The surface covered by the nanobody was a patch of helix, strand and loop, mixing aromatic, aliphatic and charged side chains, on a DUF3024 domain-containing protein from Actinomycetes. Binding was never measured: all structures and outcomes here were computed predictions.

Target: MPVIPASTKTSLPQRLRARARANWPQLAAVHVRYQGQFAYVTVELTGGQQLPVMRLRYSGSAHRWSLATYRASNNSYEDQYWFSGTTEEALDFVCDVLISPITDWPHPSTEPSTPEGLVRFPR

Starting nanobody: EVQLVESGGGLVQPGRSLTLSCAASGFIFSIRLMGWYRQAPGKQRELVAAITRRFTHYADSVKGRFTISRDNAKNSIYLQMNSLRPEDTALYYCAAFDSETLDTYWGQGTQVTVSS

Predicted structure:
Amino acid sequence: MPVIPASTKTSLPQRLRARARANWPQLAAVHVRYQGQFAYVTVELTGGQQLPVMRLRYSGSAHRWSLATYRASNNSYEDQYWFSGTTEEALDFVCDVLISPITDWPHPSTEPSTPEGLVRFPR
Amino acid sequence: EVQLVESGGGLVQPGRSLTLSCAASGFIFSIRLMGWYRQAPGKQRELVAAITRRFTHYADSVKGRFTISRDNAKNSIYLQMNSLRPEDTALYYCAAFDSETLDTYWGQGTQVTVSS
């Protein structure tokens, strides 16, 4: 099991805080807790609410981490096996997906795309 | 519930290009992350590209050759695949991540075959 280097433990919160200042003004702080090969990231919103958002898994490179997103409904982390990237990329995805207002993504059409034969789901 | 319909797959020669399309429909309110995955016979399904409102992400094997994009008016994402290689041969799936339920929805896939 690779261990997170001490230098990485020092620089990771600094890197995340810099990315938050650059991209995510709704964040007042970023906190990181370490356990084994994992870094657990909690953000603080400008209103003071603290939100666990992600768990990053170190696999031997400070530039390539695995991601799990926090699920509040059962207080657990769900692995996003599709992701492999930097801690800053992970923060951007989590904030854009879990925190940002939905207004920038298209709202559902009142007519779903329905080529003949597709099943419509109840609303 | 979200439906995803892929199109654009086919048989092409190495070095050629294809564009895949994925149209999302249904209750897409909470869909803030979509992407393309592929699965070759006997291999695990792997990420090809992902897109959010502001960011894109690519597998190392496709960087510089593939481009993911979206059209919000059509609720669609696209994968432009340039410089195709035989190892890109796979069933390509569209996927959508629901930010509220944390569930992933999958399309049925579209086959891409790169062969002489």

Numbering ran sequentially along each chain rather than by an antibody scheme. Each design carried a replacement in the parent, meaning the best design so far. The first parent had no reliable placement on the target.

E100R, in CDR3, ranked worse than the parent. Reversing the charge left the nanobody without a settled position, so no contacts could explain the drop.

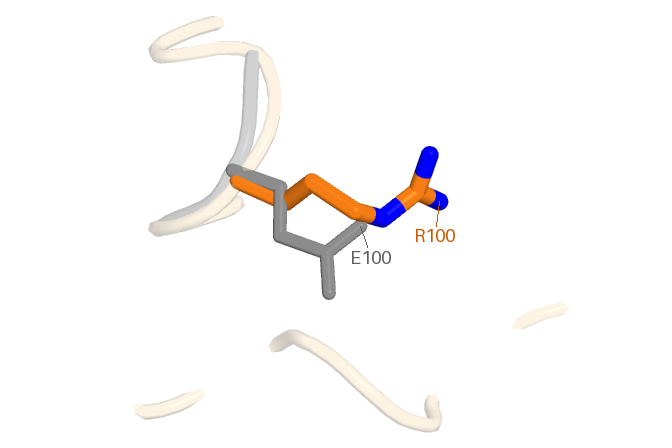
E100R, with no target residue nearby; close-ups show the old side chain in gray, the new in orange and target residues in blue. Here and below, any dashes link polar atoms that lie close in one sampled model; some don't hold up in repeat predictions, and the text doesn't count them.

L102P, also in CDR3, was inferior by the score. Proline restricts the backbone and removes an amide hydrogen, but neither version docked convincingly, so the cause stayed unknown.

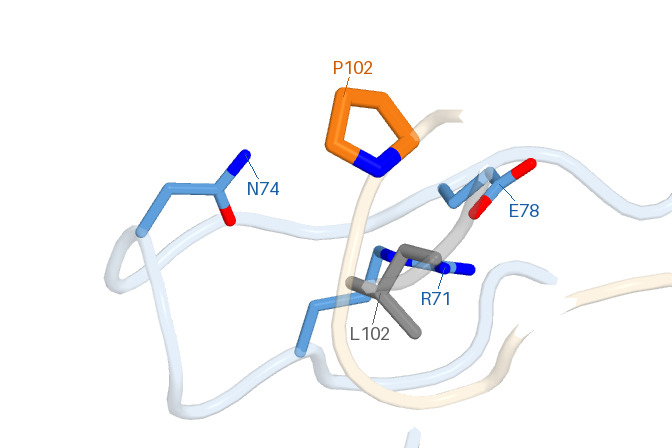
L102P beside target Arg71, Asn74 and Glu78.

With R54E in CDR2, the design ranked worse. An acid replaced a base, and the binding mode remained too uncertain to interpret.

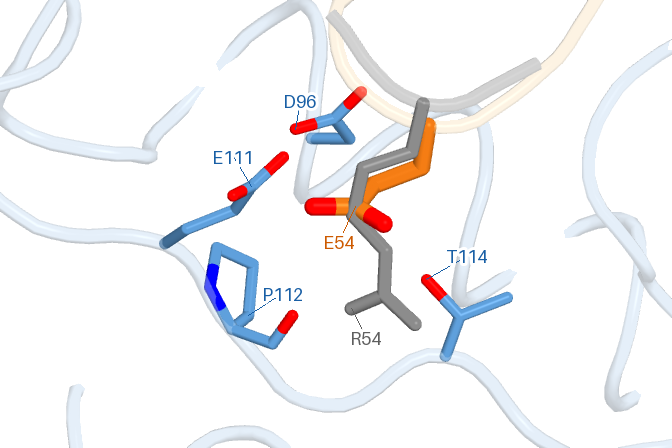
R54E near target Asp96, Glu111, Pro112 and Thr114.

R54N, at the same position, was inferior too, and its placement was again unresolved. Since a neutral amide also lost ground, the negative charge of glutamate could not be the common cause; losing arginine may have been.

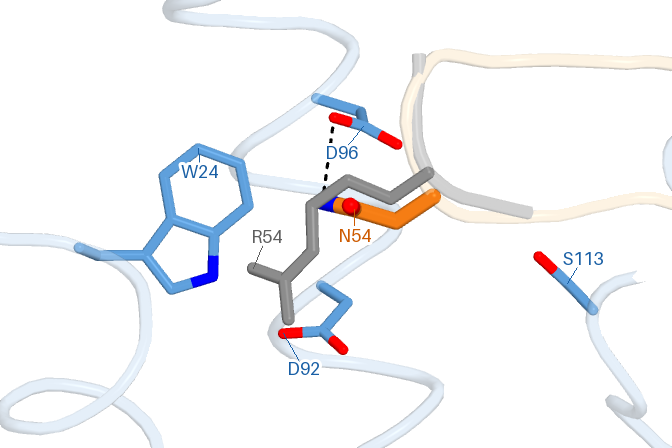
R54N with target Trp24, Asp92, Asp96 and Ser113.

F97L, in CDR3, ranked better and became the parent. The model now placed the nanobody with confidence, with Leu97 against target Trp82. A smaller side chain that was still hydrophobic may have fitted beside the bulky indole more easily than phenylalanine did.

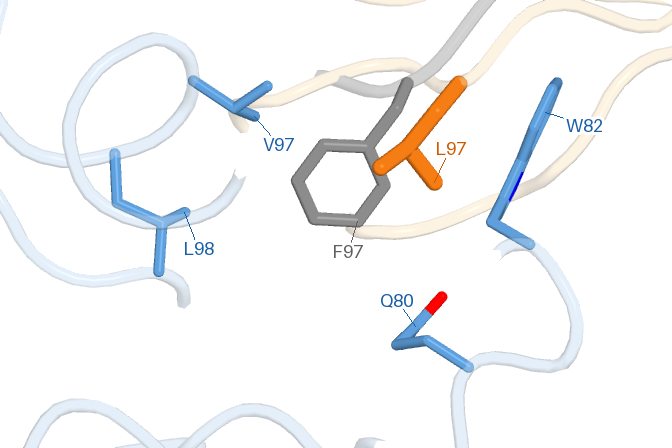
F97L among target Gln80, Trp82, Val97 and Leu98.

Adding L102Y in CDR3 gave a far inferior design. The parent's Leu102 had rested on target Pro122, whereas with tyrosine no dependable complex emerged. The larger, more polar ring probably fitted poorly where leucine had made a nonpolar contact.

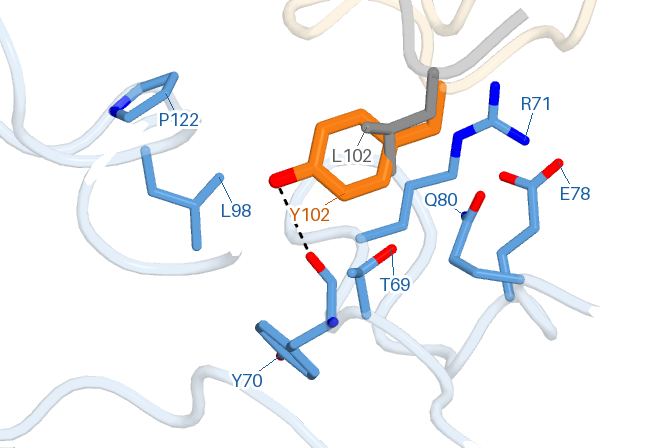
L102Y with target residues including Tyr70, Leu98 and Pro122.

R54S, in CDR2, ranked worse. In the parent, Arg54 lay against target Trp24 and Asp96, hydrogen-bonded to the backbone of target Asn23, and bonded through its own backbone to Asp96. With serine, the docking became uncertain. All three replacements here shortened the side chain and removed its positive charge, suggesting that reach, charge or both mattered.

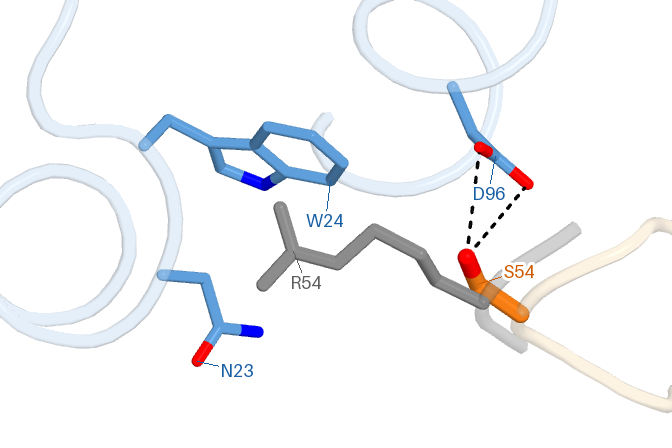
R54S next to target Asn23, Trp24 and Asp96.

F29S, in CDR1, was far superior by the score and was carried forward with F97L as the new parent. Phe29 had touched target His107 and Glu111; Ser29 made no lasting contact, and the nanobody shifted. Binder Arg32 moved from target Ile102 to Thr103, while binder Leu47 and Ala50 gained packing on target Tyr81 and Trp82, respectively. Binder Ile28 left target Pro106, and binder Met34 left target Trp105. The benefit therefore seemed indirect: removing the ring may have freed the nanobody to settle on the target's aromatic patch.

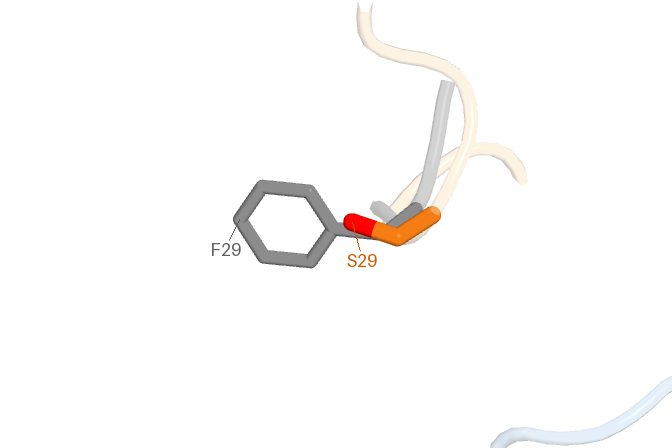
F29S, with the old binder laid onto the new pose and no target residue close enough to draw.

Against this parent, F55I in CDR2 ranked far worse. Phe55 had packed against target Phe93 and Asp96, and isoleucine left the complex poorly defined. A branched aliphatic group presumably could not reproduce the broad contact of a flat ring.

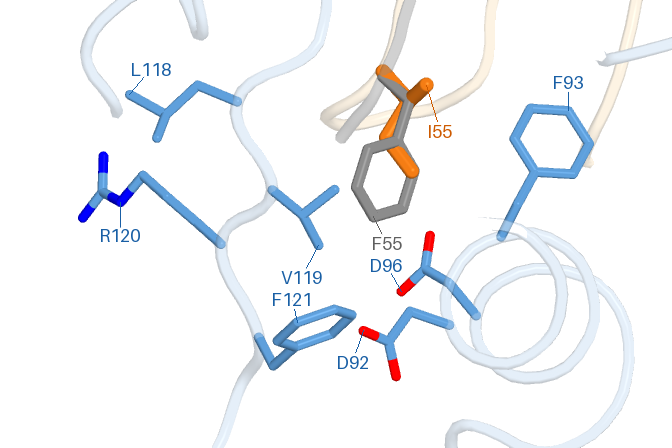
F55I with target residues including Phe93, Asp96 and Phe121.

The CDR1 replacement S30G proved far inferior. Neither residue held a steady contact with the target. Elsewhere, binder Ile31 lost its backbone hydrogen bond to target Trp105, and binder Ala50 and Leu97 came off target Trp82 and Thr69. New contacts from binder Met34, Thr52 and Arg53 did not compensate. Glycine may have loosened the loop, though the contacts did not establish this.

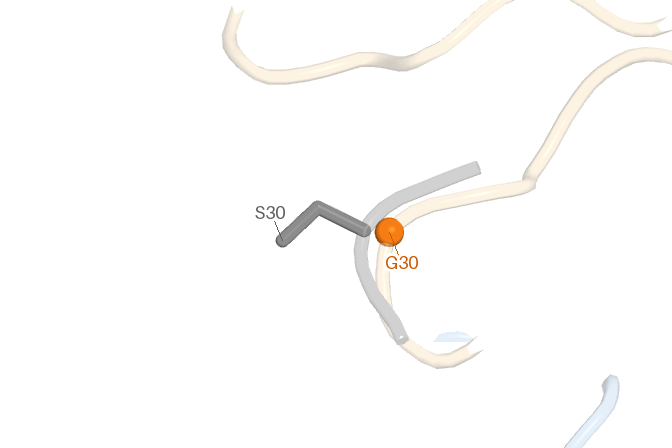
S30G, with no target residue within drawing distance.

R53F, in CDR2, ranked far worse. Arg53 had formed a salt bridge with target Asp96 while leaning on target Ile102; phenylalanine kept only the Ile102 contact. The nanobody moved, and its Leu102 lost a backbone hydrogen bond to target Ala72. Hydrophobic packing alone was apparently a poor substitute for the charge pair.

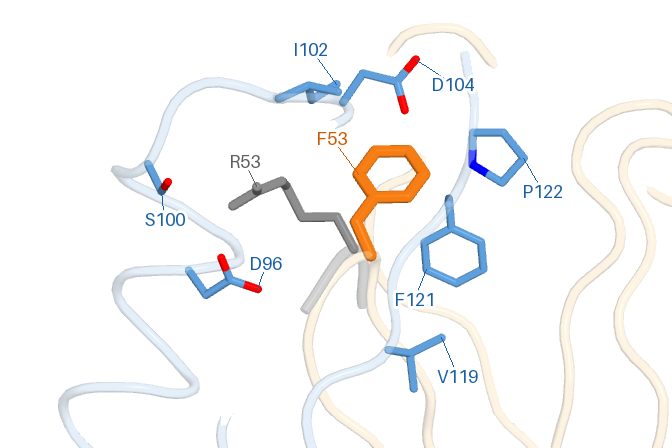
R53F near target residues including Asp96, Ser100 and Ile102.

By the score, L33F in CDR1 was far inferior. Leu33 had nestled among target Trp82, Phe93 and Val97, but the new design could not be placed reliably. The rigid ring was probably too large for that space.

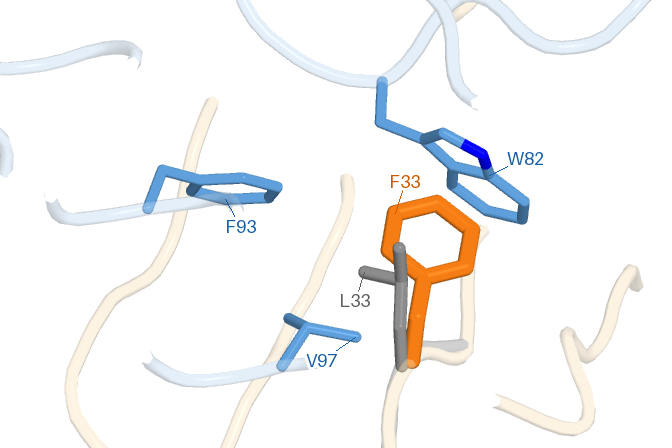
L33F against target Trp82, Phe93 and Val97.

G35T, at the end of CDR1, ranked far worse. Gly35 had only grazed target Trp82, and with threonine no clear binding mode remained. Having no side chain here likely left room for the indole or preserved the nanobody's own packing.

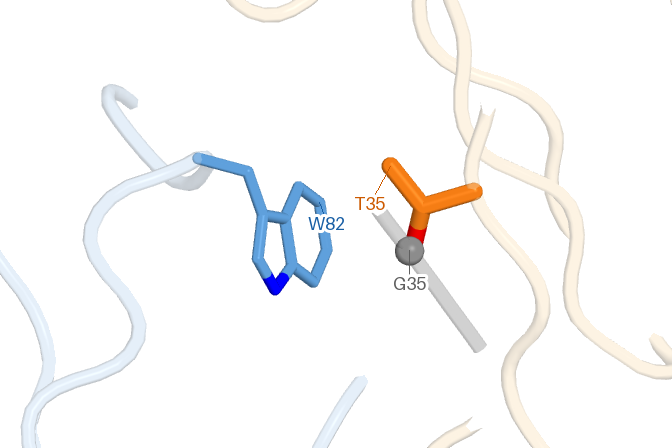
G35T beside target Trp82.

The design carrying L33V in CDR1 was far inferior. Leucine's contacts with target Trp82, Phe93 and Val97 gave way to an uncertain placement, perhaps because valine was too short to span them. Taken with L33F, this suggested that size and shape mattered as well as hydrophobicity.

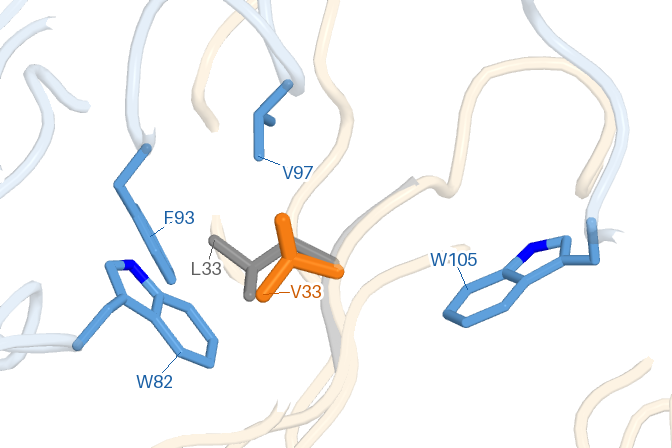
L33V among target Trp82, Phe93, Val97 and Trp105.

F55V, in CDR2, ranked far worse. Valine still reached target Phe93 but lost phenylalanine's contact with Asp96. The nanobody repositioned, gaining hydrogen bonds from its Thr52 and Arg53 while its Tyr37 and Leu47 lost their hold on target Tyr81. As with isoleucine, a smaller, branched side chain seemed unable to stand in for the ring.

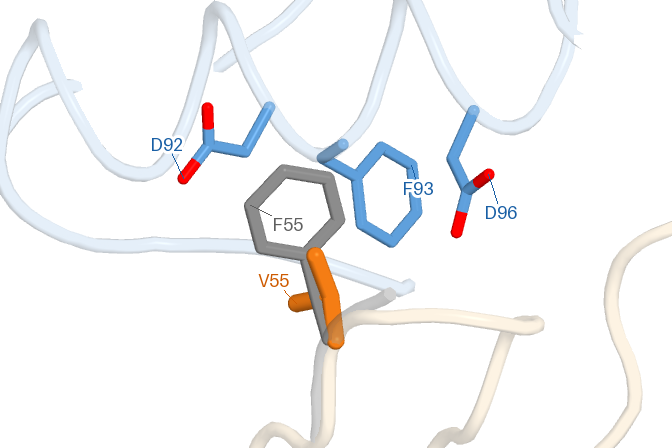
F55V with target Asp92, Phe93 and Asp96.

R32L, in CDR1, was far inferior by the score. Arg32 had hydrogen-bonded to the target backbone at Val97 and Ser100 and packed against Val97 and Thr103. Leucine touched target Val97 and Ile102, but its side chain cannot donate hydrogen bonds. In the altered pose, CDR2 gained bonds to target Asp96, yet binder Leu33 left target Phe93 and Val97. Arginine may thus have held its neighbor in the hydrophobic site.

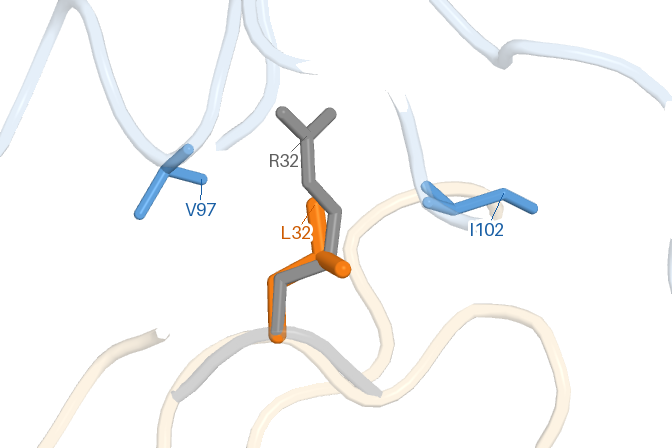
R32L beside target Val97 and Ile102.

The best design overall was F29S+F97L, which ranked far better than the start and had a confidently predicted interface.

Final nanobody: EVQLVESGGGLVQPGRSLTLSCAASGFISSIRLMGWYRQAPGKQRELVAAITRRFTHYADSVKGRFTISRDNAKNSIYLQMNSLRPEDTALYYCAALDSETLDTYWGQGTQVTVSS

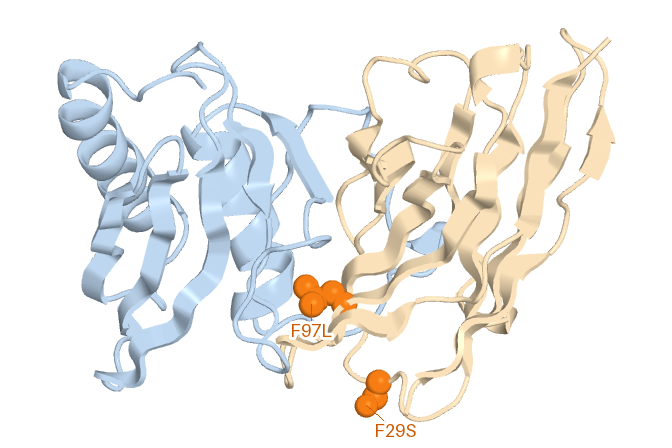
The whole final complex, with the target in pale blue, the binder in pale orange and the F29S+F97L side chains as orange spheres.

The predictions favored a binder that covered target Trp82, Phe93 and Val97 with closely fitted nonpolar groups. On the nanobody, that meant leucine at 33, an aromatic ring at 55 and glycine at 35, with Tyr37, Leu47 and Ala50 helping to surround target Trp82. Around this core, they favored arginine at binder position 32 to bond with the target backbone and at 53 to pair with target Asp96. Binder Arg54 and Leu102 were also preferred over the alternatives tried in earlier parents; in the final model, Arg54 lay on target Asp96 and Phe121, and Leu102 on target Leu98.

Serine at binder position 29 and leucine at 97, which ended up against target Thr69, were each favored over phenylalanine. The changes to avoid, by these predictions, were removing the arginines at 32, 53 or 54, resizing Leu33, putting a branched side chain at 35 or 55, introducing glycine at 30, and placing proline or tyrosine at 102.